The target is a DUF7716 domain-containing protein from Gammaproteobacteria.

Target sequence: MKTCELINFIKTSHSYPWSYAVYVPQNEALTPNLPTIALDPDDIEDDDVDEPAFAIENGYKYLLSVQTVQSICRNIEMQMKGKVPDDMYMKAFLFYMENDAYITL

Starting minibinder: SIKAIIKFLKRLRKKYHAPISLLIMEVIRFLTRILEGKKITEQRKQNFFQALEEIEEEIIKQKKKKGGKKNQ

In silico complex, binder last:
């Protein structure tokens, strides 16, 4: 399984299956270079566990669905009508994580 | 309790696939935020009820797909 940086995952989220979910290491701040992976959340091996095996084995936690990250990206891209800087992708993402709402520019 | 509901939903979502499993995970995320004492805005409440409605709609679709054509 290969991780990438959170900012790069966000910017390329459209290349991942919408039915997947986003996982990040537990107890770490959501920074642009945070290791991030998309996993199938339905890939659960045992009734006694709540997360895919990779997430359990490596201390990753569910963050958001890929579908939601894709929506955040579409929203900020529509508002800015052009090229979106990395810090704006991060700002839009963090705003959604805190507010369960899209940022308004 | 909210903890008991979360435990139930975690087991329930395992019986489904996307999109139902993802909608249940969103409901769990909402309830977890309540447990953490975070502010619950009107938009967040609306998103929660929307997710519940979508879960119901998707379950009805699955029943019709499996054999609902004969019941009507």
């Amino acid at each position: 399984m290969k991780t990438c940086e959170l900012i790069n995952f966000i910017k390329t989220s459209h290349s991942y299956p919408w039915s997947y979910a986003v996982y990040v290491p537990q107890n770490e701040a959501l920074t642009p270079n945070l290791p991030t992976i998309a996993l199938d959340p339905d890939d659960i091996e045992d009734d006694d566990v709540d997360e895919p095996a990779f997430a359990i084995e490596n201390g990753y936690k569910y963050l958001l669905s890929v579908q939601t990250v894709q929506s955040i990206c579409r929203n900020i891209e529509m508002q800015m009508k052009g090229k979106v800087p990395d810090d704006m992708y991060m700002k839009a993402f963090l705003f959604y994580m805190e507010n369960d709402a899209y940022i308004t520019l | 309790s909210i903890k008991a509901i979360i435990k139930f939903l975690k087991r329930l979502r395992k019986k489904y696939h996307a999109p139902i499993s993802l909608l249940i995970m969103e409901v769990i995320r909402f309830l977890t935020r309540i447990l953490e004492g975070k502010k619950i805005t009107e938009q967040r409440k609306q998103n929660f009820f929307q997710a519940l409605e979508e879960i119901e709609e998707e379950i009805i679709k699955q029943k019709k797909k499996k054999g609902g054509k004969k019941n009507q």

All the structures and binding effects here are computed rather than measured, so they may be mistaken.

## Design 1: L22Q

We begin in the binder's second helix with L22Q, which is predicted to destabilize the complex greatly. In the starting design, our parent sequence for now, L22 rests against the target's W18 and S19. With glutamine, the model cannot place the binder reliably. A polar amide is probably a poor substitute for leucine beside a tryptophan ring.

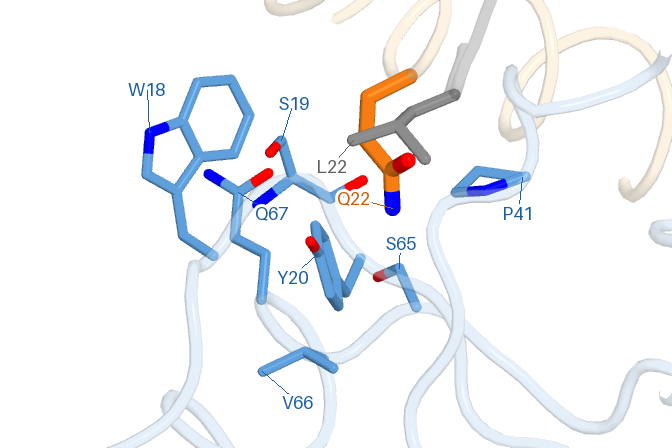
L22Q, with the old side chain in gray, the new one in orange, and target residues including W18, S19 and S65 in blue. Each close-up shows one of several predicted models, with close polar atoms joined by dashes; the text goes by what most predictions agree on, which may be fewer bonds.

## Design 2: R33L

Farther along that helix, R33L is computed to be unfavorable. Arginine donates a hydrogen bond to the backbone of target E98, whereas leucine cannot and only grazes target D100. Binder R29 also loses its contact with target L64. New contacts appear elsewhere, including binder Q43 against target A101 and binder E58 against target W18, but they apparently do not compensate.

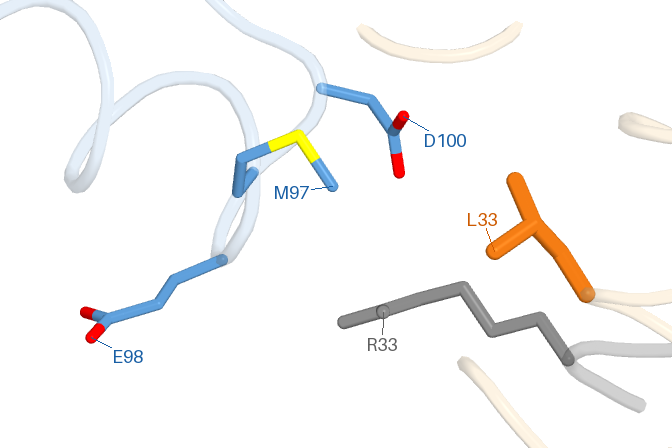
R33L beside target M97, E98 and D100.

## Design 3: K14A

In the first helix, K14A makes the design far less likely to bind, by the model. The lysine reaches into an acidic target loop, forming a salt bridge with D50 and hydrogen bonds to the backbone of D47 and V49. Alanine has neither the reach nor the charge for this, which may be why no dependable binding arrangement emerges.

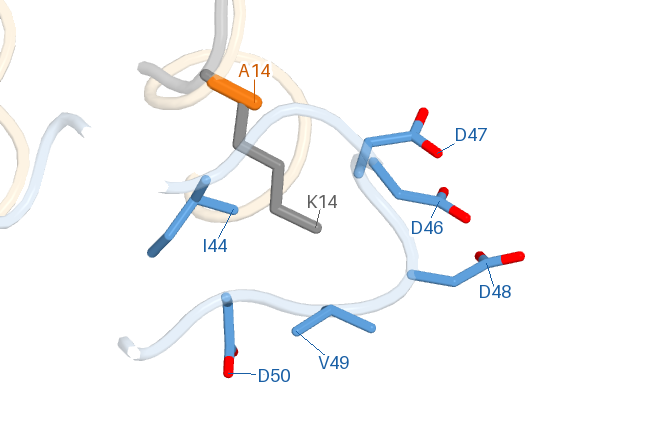
K14A and the target loop containing D47, V49 and D50.

## Design 4: M25V

Back in the second helix, M25V is predicted to be very harmful. Methionine lies against target P41 and Y62, and with valine the binder's position becomes uncertain. Both side chains are hydrophobic, so shape is the likely issue: valine is shorter, branches close to the backbone and is less comfortable in a helix.

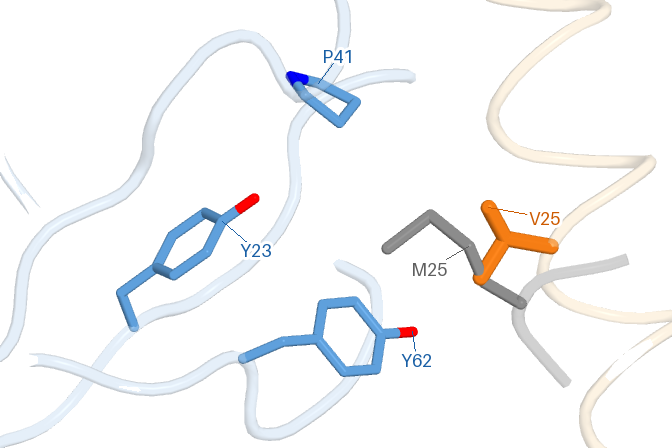
M25V with target Y23, P41 and Y62.

## Design 5: P19F

At the start of the second helix, P19F is computed to be strongly unfavorable. Proline sits against target W18. You might imagine phenylalanine stacking on that ring, but the model finds no convincing complex. Perhaps the site needs proline's compact shape, or its ability to start a helix.

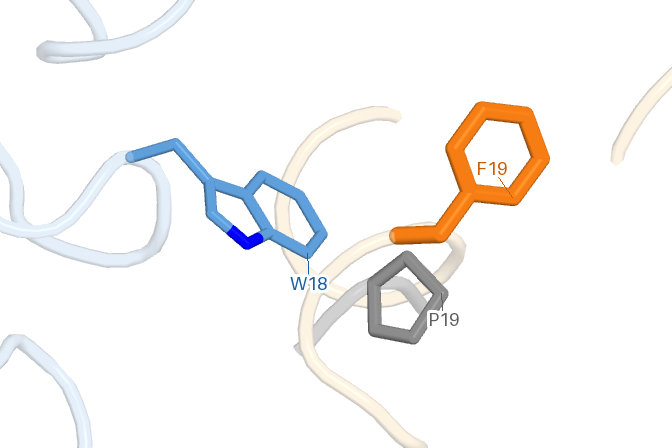
P19F next to target W18.

## Design 6: A18L

One residue earlier, in the binder's connecting loop, A18L is predicted to destabilize the complex severely. Alanine nestles against target W18 and S19 while its backbone hydrogen bonds to target D42. The leucine version has no trustworthy placement. A larger side chain plausibly prevents the close approach that the backbone bond requires.

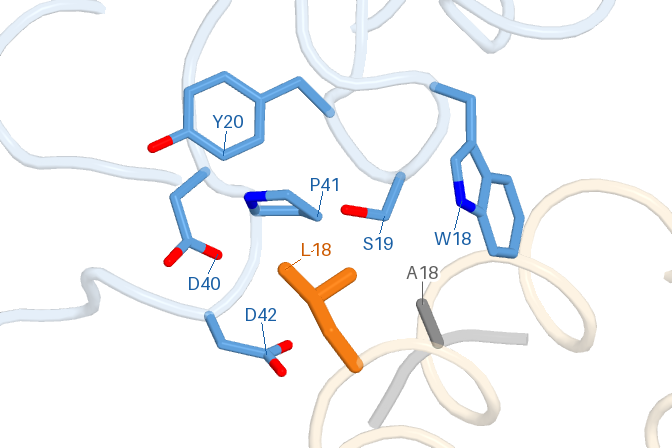
A18L among target W18, S19, P41 and D42.

## Design 7: A18I and L22K

Combining A18I with L22K leaves the design much less likely to bind, by the model. Both original residues touch target W18 and S19, and their replacements yield no well-defined complex. Extra bulk at 18 and a charge at 22 could each be responsible, in line with the earlier single substitutions, but we cannot separate them here.

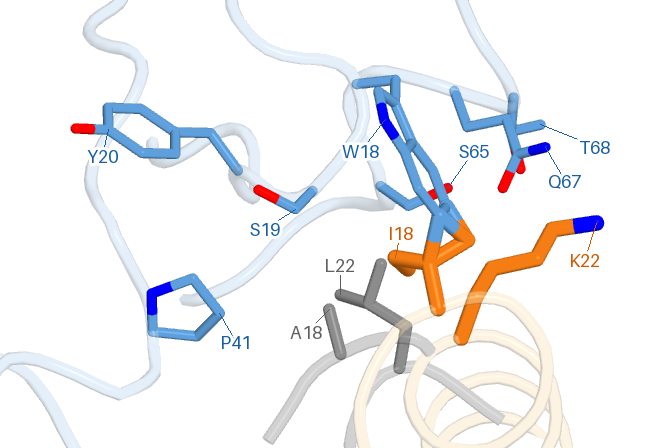
A18I and L22K near target W18, S19 and S65.

## Design 8: H17N and P19M

Next come H17N and P19M, a pair predicted to be highly harmful. In the parent sequence, loop residue H17 only brushes target D42, while P19 meets target W18. The new contacts cannot be read with confidence. Losing proline is a reasonable suspect, given P19F, though the asparagine may contribute.

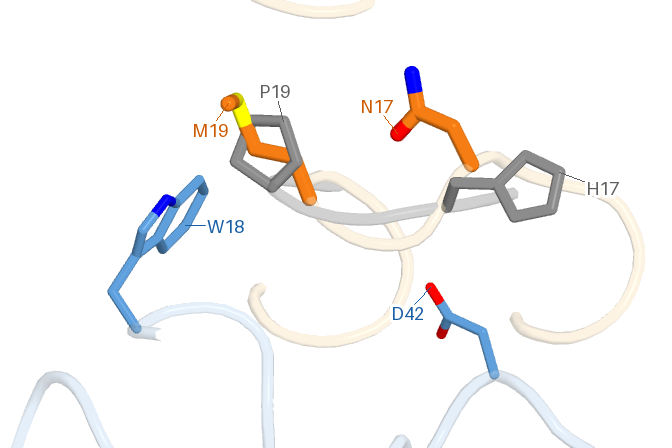
H17N and P19M, overlaid on the parent's pose, with target W18 and D42.

## Design 9: S21T

In the second helix, S21T is predicted to be harmless, with no clear gain. Threonine preserves serine's hydrogen bond to target D42 and adds some packing against it. Other contacts appear, including a salt bridge from binder R13 to target E51, without shifting the outcome. Keeping a small hydroxyl side chain seems sufficient, and the parent sequence retains serine.

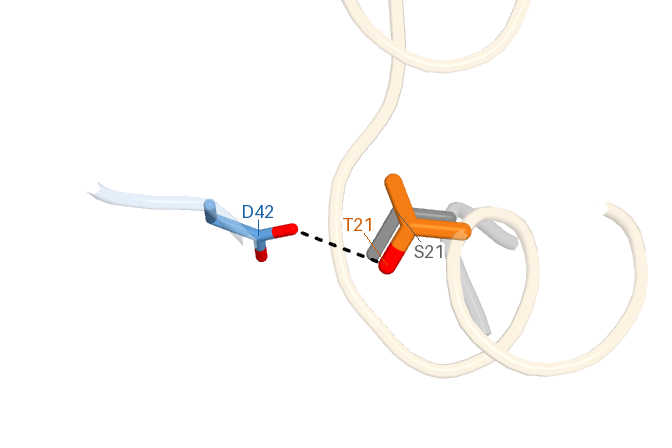
S21T beside target D42.

## Design 10: H17K

In the connecting loop, H17K is predicted to stabilize the complex. Lysine, like histidine, makes only glancing contact with target D42, so the contacts do not explain the gain. One possibility is longer-range attraction between its positive charge and the acidic target surface. We carry H17K forward in the parent sequence.

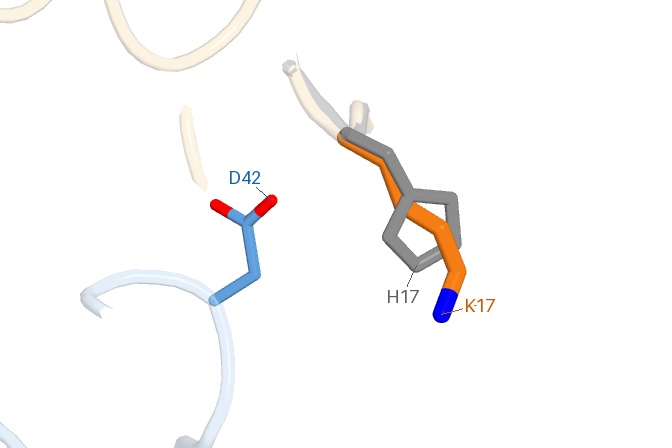
H17K near target D42.

## Design 11: Q46K

Moving to the third helix, Q46K is computed to be favorable. Neither side chain touches the target consistently, but other contacts rearrange. Binder R44 gains a hydrogen bond to the backbone of target M97, and binder N47 gains one to target D100. Binder R33, which in this parent engages target D100 and the M97 backbone, switches to a salt bridge with target E98.

The benefit may come from this rearrangement or from the added positive charge. Q46K joins H17K in the parent sequence.

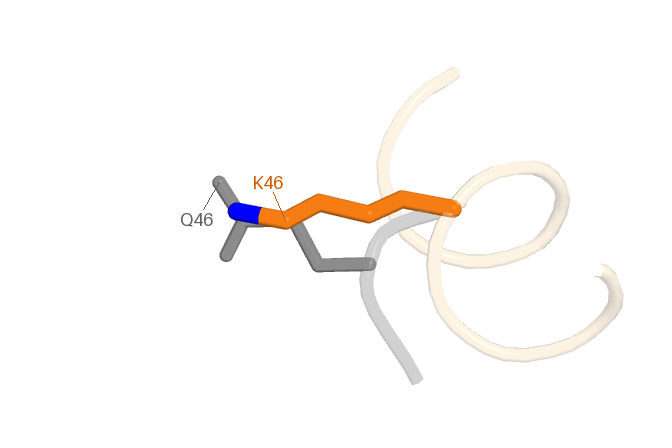
Q46K, with no target residue near enough to be drawn.

## Design 12: K17F and S21E

With K17F and S21E together, the design is far less likely to bind, by the model. The parent's K17 skims target D42 and its S21 hydrogen bonds to it, while the variant settles into no reliable position. Removing a positive charge and adding a negative one beside an aspartate could create repulsion, although neither substitution is tested alone.

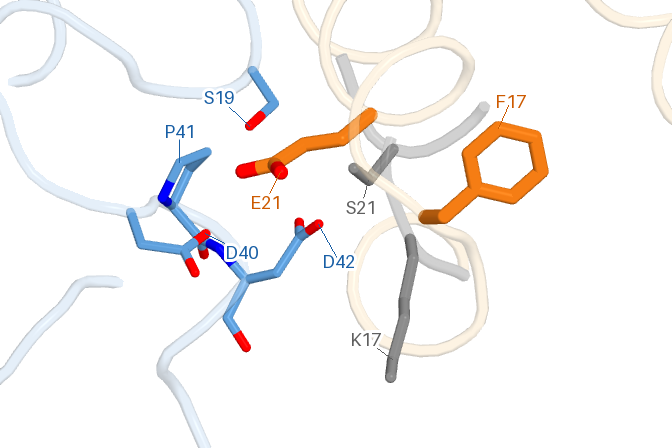
K17F and S21E, laid onto the parent's pose, with target S19, D40, P41 and D42.

## Design 13: E26D

In the second helix, E26D is predicted to destabilize the complex substantially. Glutamate hydrogen bonds to target Y62, and aspartate, a carbon shorter, hardly reaches it. Binder R13 meanwhile gains contact with target P41. The lost bond need not be the cause, since aspartate also favors helices less and holds its negative charge in a different place.

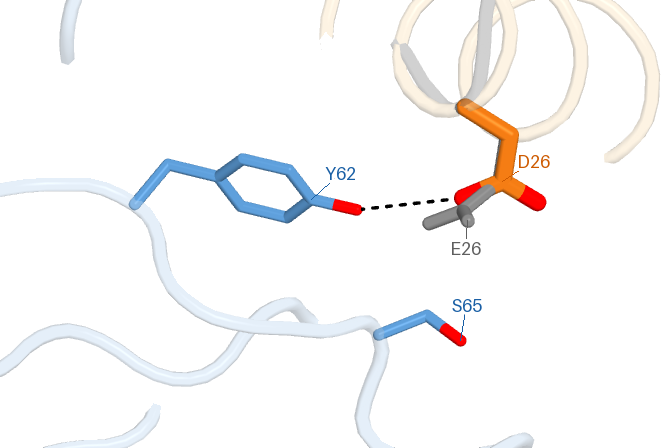
E26D with target Y62 and S65.

## Design 14: S21E and L22N

The neighboring substitutions S21E and L22N are computed to be very unfavorable. They replace the hydroxyl that bonds to target D42 and the leucine that covers target W18 and S19, and no credible complex results. Charge repulsion, lost hydrophobic packing or both could account for this.

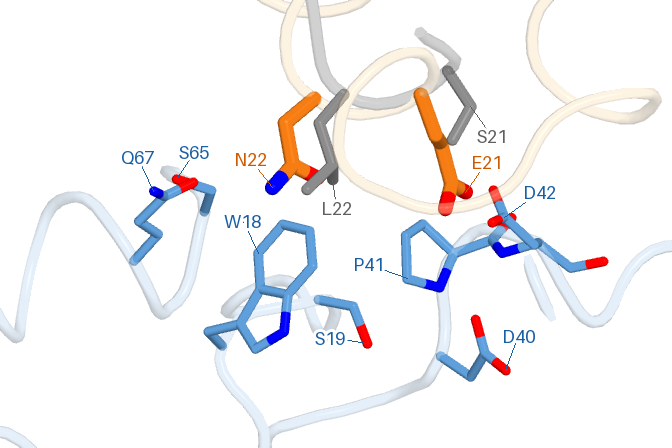
S21E and L22N, superimposed on the parent's pose, near target W18, S19 and D42.

## Design 15: R13M

Returning to the first helix, R13M is predicted to be severely harmful. Arginine hydrogen bonds to the backbone of target P41 and D50 and forms a salt bridge with target E51. With methionine, the model is unsure where the binder belongs. That suggests a long side chain is not enough without arginine's charge and hydrogen bond donors.

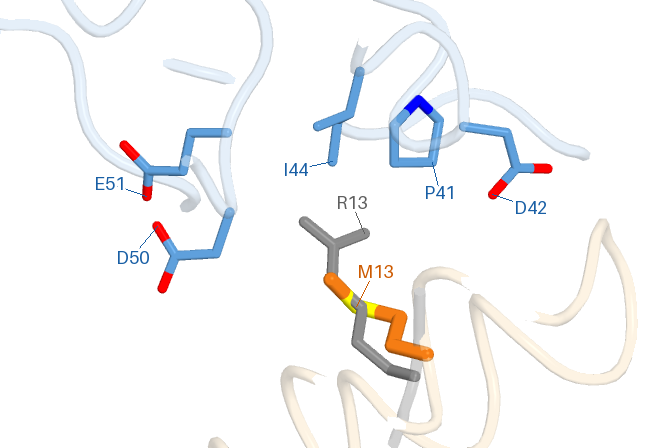
R13M among target P41, D50 and E51.

## Design 16: K14D

Next door, K14D makes the design much less likely to bind, by the model. The parent's lysine lies against target I44, bonds to the backbone of D47 and V49, and pairs with D50. Aspartate leaves the binding arrangement unresolved. As with alanine, losing those interactions is the likely cost, now perhaps compounded by repulsion from the acidic loop.

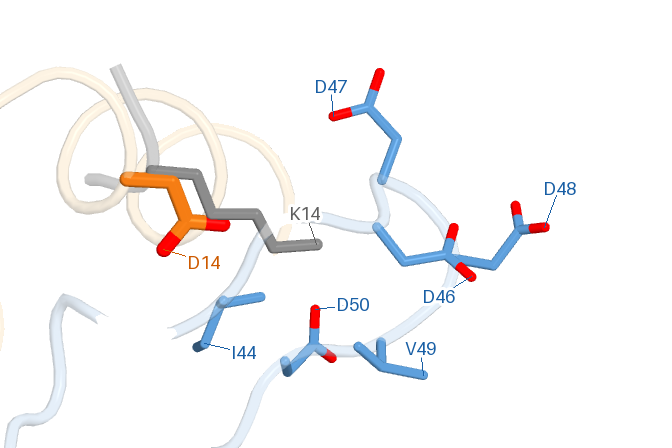
K14D, overlaid on the parent's pose, with target I44, D47, V49 and D50.

## Design 17: E26K and T32E

In the second helix, E26K and T32E together are predicted to be helpful. K26 gives up the hydrogen bond to target Y62 and has no stable partner, while position 32 makes no lasting target contact before or after. Binder L22, R29 and Q43 gain packing against target S65, Y62 and A101, respectively. In exchange, R29 loses its contact with target L64 and its salt bridge to target D100, and binder R33 loses its bridge to target E98.

These trades do not clearly explain the gain, and neither substitution can be credited alone. We do learn that the hydrogen bond to Y62 is dispensable here, so the E26D result probably reflects something about aspartate itself. Both substitutions are kept.

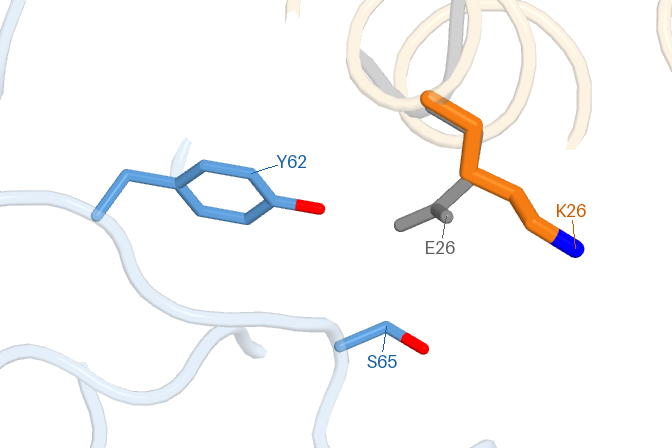
E26K near target Y62 and S65.

## What this target wants

The best design carries H17K, E26K, T32E and Q46K. By the model, it is far more likely to bind than the starting design, and its interface is confidently predicted.

Final sequence: SIKAIIKFLKRLRKKYKAPISLLIMKVIRFLERILEGKKITEQRKKNFFQALEEIEEEIIKQKKKKGGKKNQ

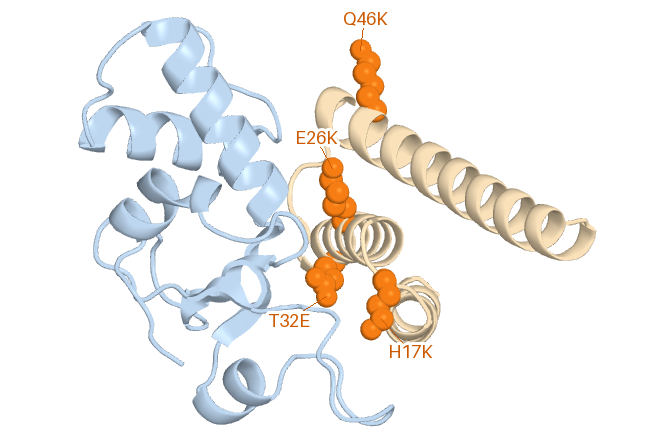
The whole final complex, with the target in pale blue, the binder in pale orange and the side chains that differ from the start as orange spheres.

The predictions favor long, positive hydrogen bond donors at binder positions 13 and 14, where arginine and lysine grip the target's acidic loop around D50. Against target W18 and S19, they favor a close nonpolar fit: small A18, compact P19 and hydrophobic L22. Binder position 25 suits a long, flexible hydrophobic side chain reaching target P41 and Y62, and position 21 suits serine or threonine bonding to target D42.

At the other end of the interface, binder R44 and N47 hydrogen bond to the target stretch from M97 to D100, though neither is varied here. Arginine is preferred over leucine at binder position 33 in the starting design.

The predictions argue against bulk at 18, replacing proline at 19, polar residues at 22, valine at 25, aspartate at 26, and removing the positive charge at 13 or 14. Glutamate at 21 is also suspect, although it appears only in pairs. Every predicted gain comes from outside the central contacts and includes a new lysine, once alongside a new glutamate. The approach they favor is to preserve the central contacts and tune the charges around them.